Student: Which surface of the target does this nanobody cover?

Tutor: The target is a DUF4936 domain-containing protein from Crenobacter. The binder covers a stretch running from a helix through a loop into a strand, plus a neighbouring loop and helix nearer the N-terminus. All structures and binding effects here are computed, and would need experiments to confirm them.

Student: Here is the target sequence: MTASLYVYFKVPAGVADEVARRLFALQRRLAAETGVAGRLCRRRDDESTWMEVYEDVADPDGFAAHRDALWRDADLDGFALAPHLEWFAPLAAPRAPDRR

And the starting binder, numbered sequentially rather than by an antibody scheme: DVQLVESGGGLVQPGGSLRLSCAASGDIVSNYIMGWYRQAPGKQRELVATITRSGRTNYADSVKGRFTISRDNAKNTVYLQMNSLRPEDTAVYYCNAFLKIGRSRFLDYWGQGTLVTVSS

A model of the two together, with the target as the first chain:
């Protein structure tokens, strides 16, 4: 059973380019080392709110530990981002009401 | 409980210098990521500089080469040396203490701020 990881945080004004450089590099290493391709997104109505997206992760605990190590290697904690990490599993579609 | 008290703000001419201090209660400067942020009227609060527990520093691009963050663990105090000040540096400067305590859990403390005005 796979799960998807969503990591969101506010990026302080004045450091967005440096934070982006470190996060894209982190995501390239994660893809090379785990096979999970990530995305980095910005909220449409609030450009300071960013989200990392990693979908269909087969080993959530191993992936989380690996991402945490790369986060520390990139010294992203030094920007005081206060990231929120949320794991979601897929829901099964309910049975259709007109099923035979 | 963490209390942070900023000092050293004031009026200075362009090209001048100021040194801000942030005195912290308890033994937090050596254990927290300490930072300086600023907020000009009508603008969002922005990061100016941070210093990690290990002594690594990060600066906003707008202040690199002009501002230096440092700390004195014995005095439980963090400093911001501001050189070559510009009118654009005019803002209320806030001291911040930040600590990660879990995967999504953090402690975050702010001082009340000190005003810096750069004007001829």
């Amino acid at each position: 059973m796979t799960a998807s990881l969503y990591v969101y945080f506010k990026v302080p004004a004045g450091v967005a380019d440096e934070v982006a450089r470190r996060l894209f590099a982190l995501q390239r290493r994660l893809a090379a080392e785990t096979g999970v391709a990530g995305r980095l997104c910005r909220r449409r109505d609030d450009e300071s709110t960013w989200m990392e997206v990693y979908e269909d992760v087969a080993d959530p605990d191993g992936f989380a530990a690996h991402r945490d190590a790369l986060w520390r290697d990139a010294d992203l904690d030094g920007f005081a981002l206060a990231p929120h990490l949320e794991w979601f599993a897929p829901l099964a579609a309910p049975r259709a009401p007109d099923r035979r | 409980d963490v209390q942070l008290v900023e000092s050293g703000g004031g009026l200075v001419q362009p090209g001048g210098s100021l040194r801000l201090s942030c005195a912290a209660s308890g033994d937090i400067v050596s254990n927290y990521i300490m930072g300086w942020y600023r907020q000009a009227p009508g603008k969002q609060r922005e990061l100016v500089a941070t210093i990690t527990r290990s002594g690594r520093t990060n600066y906003a691009d707008s202040v690199k080469g002009r501002f230096t963050i440092s700390r004195d663990n014995a005095k439980n105090t963090v400093y911001l040396q501001m050189n070559s000040l510009r009118p654009e540096d005019t803002a209320v400067y806030y001291c911040n203490a930040f600590l990660k305590i879990g995967r999504s859990r953090f402690l975050d403390y702010w001082g009340q701020g000190t005003l810096v005005t750069v004007s001829s």

Taking the best design so far as the reference, does combining R56L, Y59M and F106M help or hurt?

Tutor: It hurts predicted binding. In the reference, the binder's CDR2 rests Arg56 against target Asp75 and brushes target Val15 with Tyr59, while Phe106 in CDR3 lies on target Ala82 and Pro83. The variant cannot be placed reliably, and this step cannot separate the three swaps, so all are dropped.

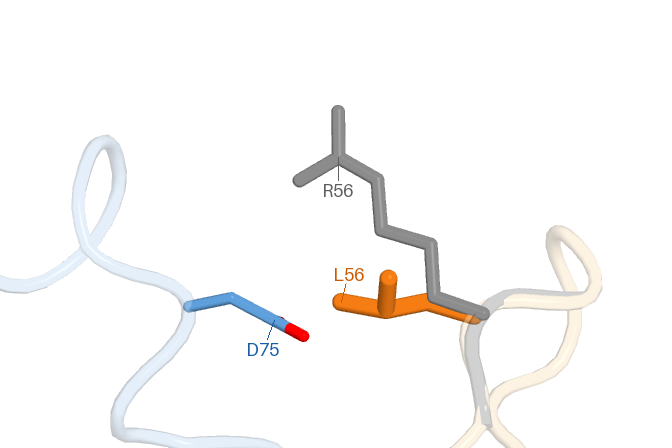
R56L is overlaid on the earlier pose near target Asp75, with the old side chain gray, the new one orange and the target blue. Here and below, any dashes link polar atoms that lie close in one sampled model; the text counts only contacts that most of the models share.

Student: Is binding preserved, improved or reduced following R56A, S104F and F106Y?

Tutor: Reduced, in the prediction. Alanine removes most of the side chain that meets target Asp75. In CDR3, phenylalanine cannot make Ser104's hydrogen bond to the backbone of target Leu85, and the ring at 106 gains a hydroxyl. With no dependable pose, no single swap can be blamed. The reference stays.

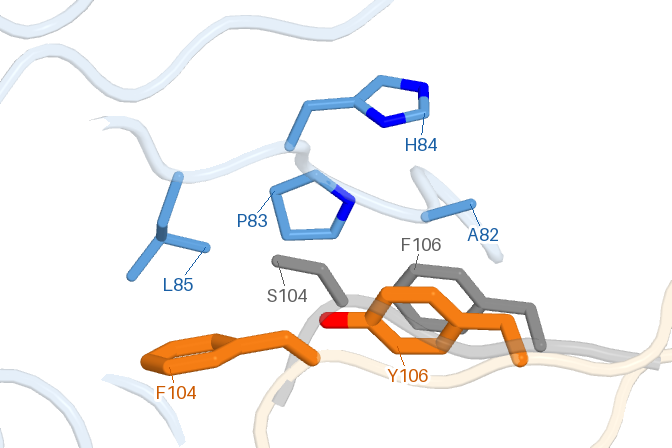
F106Y and S104F are shown with target Ala82, Pro83, His84 and Leu85.

Student: Could Y59M alone boost binding?

Tutor: No, it is predicted to reduce binding, so Tyr59 stays. This binder residue only grazes target Val15, and the methionine variant has no trustworthy pose. The contacts do not explain the loss.

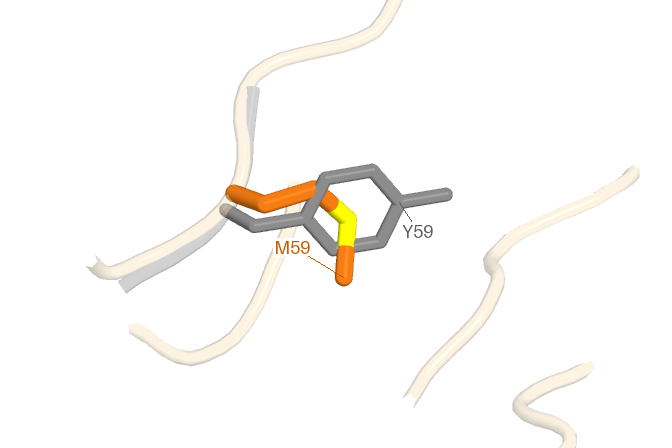
Y59M is shown with no target residue close enough to draw.

Student: Does F106Y alone help or hurt?

Tutor: It helps greatly, by prediction, and gives the new reference. The binder's ring still lies on target Ala82 and Pro83, and its added hydroxyl hydrogen-bonds to the Pro83 backbone. The gain probably comes from adding a polar anchor while keeping the packing. Its companion swaps in the second step apparently masked that benefit.

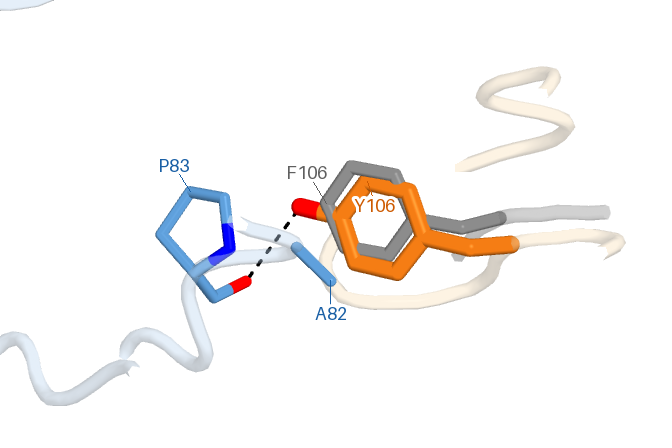
F106Y is shown with target Ala82 and Pro83.

Student: Is binding preserved, improved or reduced after T50S, T52A and F98A?

Tutor: Sharply reduced, as modelled. In CDR2, Thr50 hydrogen-bonds to the backbone of target Gly78, and Thr52 lightly touches target Asp75 and Gly78. In CDR3, Phe98 covers target Ala80 and Ala82. Each swap trims a side chain, and no reliable pose remains. Lost packing is a plausible cause, though the shares are unknown. None is kept.

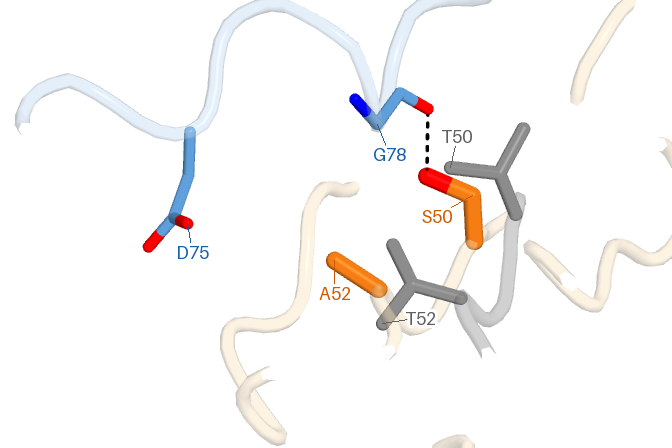
T50S and T52A are shown with target Asp75 and Gly78.

Student: Could R103P strengthen binding?

Tutor: No, predicted binding stays about level. In the starting design, Arg103 of CDR3 forms a salt bridge with target Asp68 and touches target Leu85, but in the current reference it has no lasting contact. Neither does proline, which may explain the indifference. The reference keeps arginine.

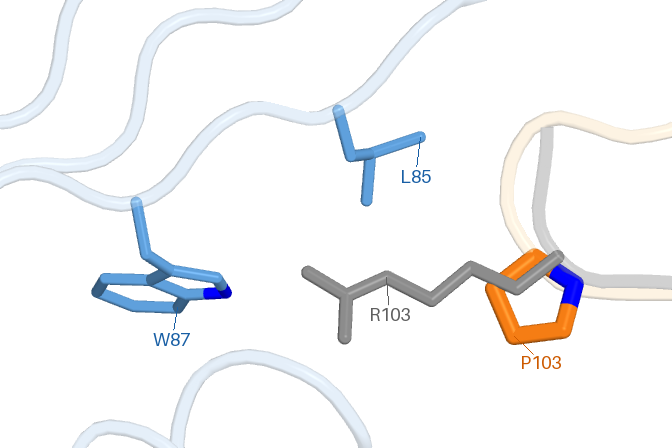
R103P is shown with target Leu85 and Trp87.

Student: Does S104N help or hurt?

Tutor: It helps predicted binding, and Asn104 joins the reference. Serine and asparagine both sit against target His84 and hydrogen-bond to the backbone of target Leu85. The amide may meet that strand with better geometry, but the unchanged contacts do not settle the reason.

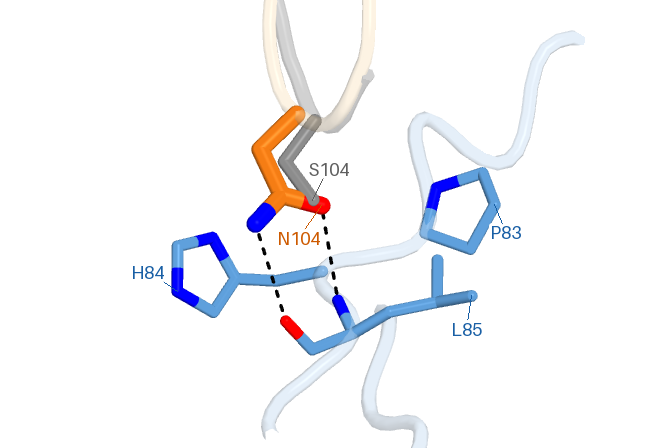
S104N is shown with target Pro83, His84 and Leu85.

Student: Is binding preserved, improved or reduced following F98P?

Tutor: Greatly reduced, the prediction says. Binder Phe98 lays a broad ring over target Ala80 and Ala82, whose small nonpolar side chains allow a close approach. The proline variant finds no convincing pose. It probably loses that cover and may also distort the base of CDR3, so phenylalanine stays.

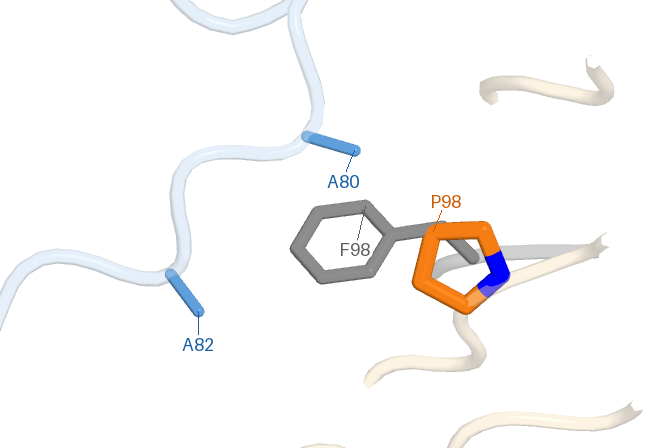
F98P is overlaid on the earlier pose with target Ala80 and Ala82.

Student: Could I33R boost the binder's affinity?

Tutor: No, a large drop is expected. Ile33 in CDR1 rests against target Asp77. Arginine might seem a natural partner for that acid, yet the variant has no reliable placement. Perhaps the long, charged chain cannot fit where compact isoleucine does. The swap is discarded.

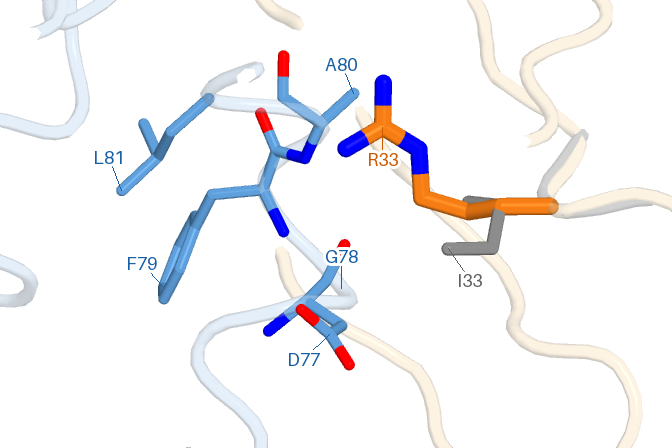
I33R is overlaid on the earlier pose with target Asp77, Gly78, Phe79, Ala80 and Leu81.

Student: Does N104V help or hurt?

Tutor: It hurts badly in the prediction. Binder Asn104 touches target His84 and bonds to the backbone of target Leu85, whereas valine's side chain cannot hydrogen-bond. That is a likely cause, though without a credible pose the new contacts are unknown. Asparagine stays.

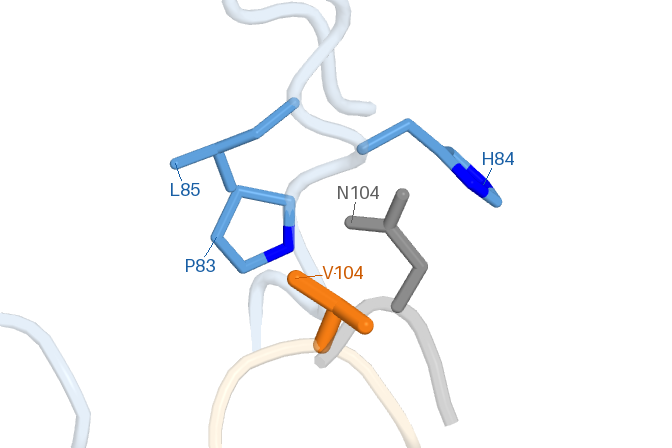
N104V is shown with target Pro83, His84 and Leu85.

Student: With R56H, is binding preserved, improved or reduced?

Tutor: Predicted binding is much reduced. Binder Arg56 lies against target Asp75, bringing a positive charge near an acid. Histidine is shorter and mostly neutral, so it may lack both the reach and the attraction. Its pose is uncertain, and the reference is unchanged.

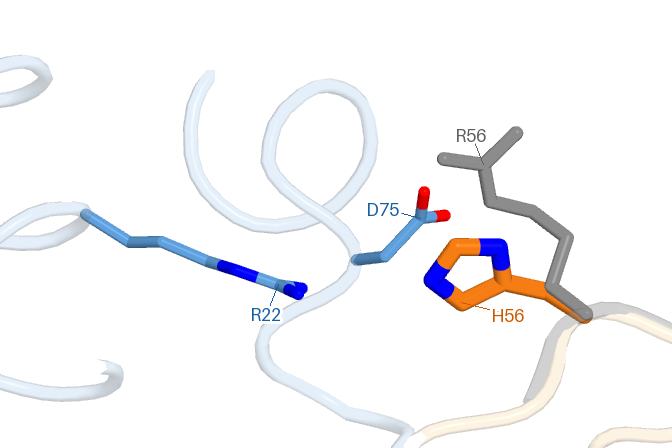
R56H is overlaid on the earlier pose with target Arg22 and Asp75.

Student: Could F98V, N104S and Y106F together boost binding?

Tutor: No, they are predicted to weaken it greatly, leaving no dependable pose. Valine offers less surface to target Ala80 and Ala82, serine undoes the gain beside target His84 and Leu85, and phenylalanine lacks the hydroxyl that bonds to target Pro83. Since two helpful swaps are reversed, valine's own cost is unknown. The reference stands.

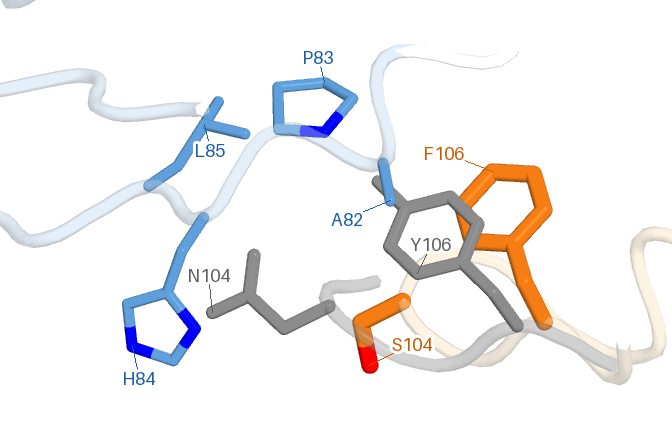
Y106F and N104S are overlaid on the earlier pose with target Ala82, Pro83, His84 and Leu85.

Student: Does the combination of I28T, N58Q and R105D help or hurt?

Tutor: It helps, as computed, and all three enter the reference. In CDR2, Asn58 hydrogen-bonds to target Arg22 and touches target Phe79. The longer glutamine keeps those contacts, adds a hydrogen bond to target Asp75 and settles against target Gly78. Binder positions 28 in CDR1 and 105 in CDR3 have no persistent target contact before or after.

Elsewhere, binder Ile33 loses contact with target Asp77, as does binder Leu47 with target Phe79, while binder Asp61 is no longer near the like charge of target Asp17. Glutamine's reach is an appealing explanation, but this step does not isolate it.

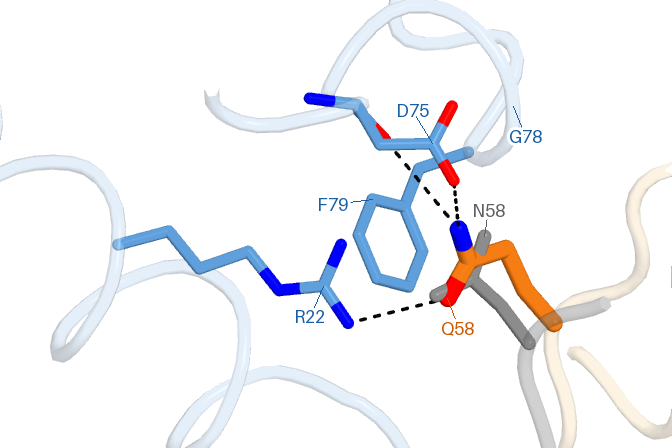
N58Q is shown with target Arg22, Asp75, Gly78 and Phe79.

Student: Is binding preserved, improved or reduced following N104M?

Tutor: Strongly reduced, by prediction. Methionine still rests on target His84, but asparagine's hydrogen bond to the backbone of target Leu85 is gone. Together with the valine result, this suggests that packing alone is not enough here. The reference keeps Asn104.

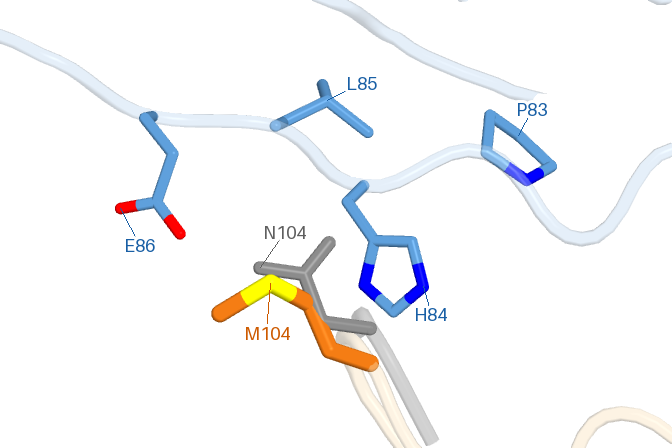
N104M is shown with target Pro83, His84, Leu85 and Glu86.

Student: Could R56Y tighten binding?

Tutor: No, it is expected to weaken it a great deal. In the current reference, binder Arg56 both lies against target Asp75 and forms a salt bridge with it. Tyrosine supplies bulk without positive charge and yields no reliable pose. As with histidine, the site seems to miss a long, flexible cation. Arginine stays.

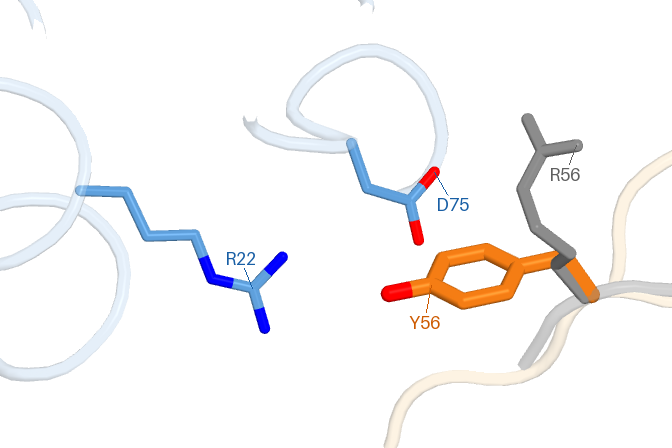
R56Y is overlaid on the earlier pose with target Arg22 and Asp75.

Student: Does T50V help or hurt?

Tutor: It hurts predicted binding severely. Binder Thr50 hydrogen-bonds to the backbone of target Gly78, and valine has nearly the same shape with a methyl replacing the hydroxyl. The variant cannot be placed with confidence, but so small a change points to that bond as important. Threonine stays.

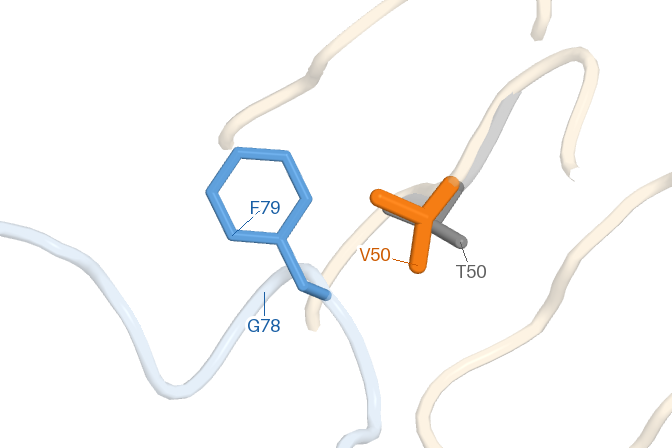
T50V is shown with target Gly78 and Phe79.

Student: Which design comes out best overall?

Tutor: The one carrying I28T, N58Q, S104N, R105D and F106Y. It is predicted to bind far better than the start, with a confidently modelled interface.

Its sequence is: DVQLVESGGGLVQPGGSLRLSCAASGDTVSNYIMGWYRQAPGKQRELVATITRSGRTQYADSVKGRFTISRDNAKNTVYLQMNSLRPEDTAVYYCNAFLKIGRNDYLDYWGQGTLVTVSS

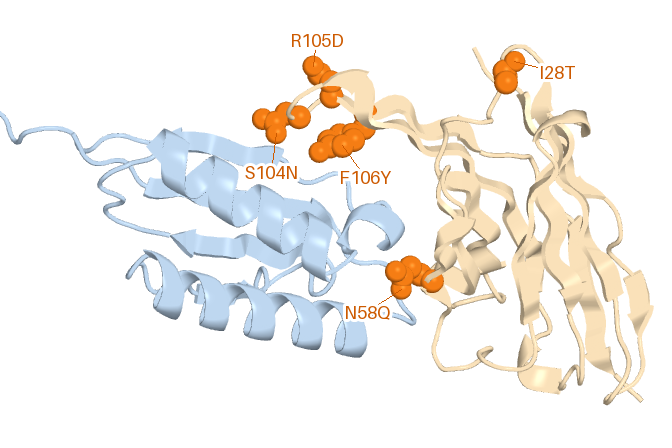
The whole final complex is shown with the target pale blue, the binder pale orange and the side chains that differ from the start as orange spheres.

Student: What does this target want from a binder?

Tutor: The predictions favor hydrogen bonds to its backbone, supported by aromatic packing. In CDR3, that means Tyr106 bonding to target Pro83, a compact polar residue at 104, preferably asparagine, bonding to target Leu85, and Phe98 covering target Ala80 and Ala82.

In CDR2, they favor Thr50's hydroxyl at target Gly78 and Arg56's charge and reach at target Asp75. Binder Gln58 links target Arg22 and Asp75, though its benefit is seen only alongside other swaps. The binder's framework residues Tyr37, Glu46 and Leu47 hold the target loop from Pro12 to Val15, but no swap tests them.

The predictions disfavor nonpolar replacements at binder positions 50 and 104, neutral rings at 56, proline at 98, arginine at 33 and methionine at 59. Similar shape appears to be a poor substitute for a hydrogen bond here, and a nearby acid does not guarantee that an added positive charge will help.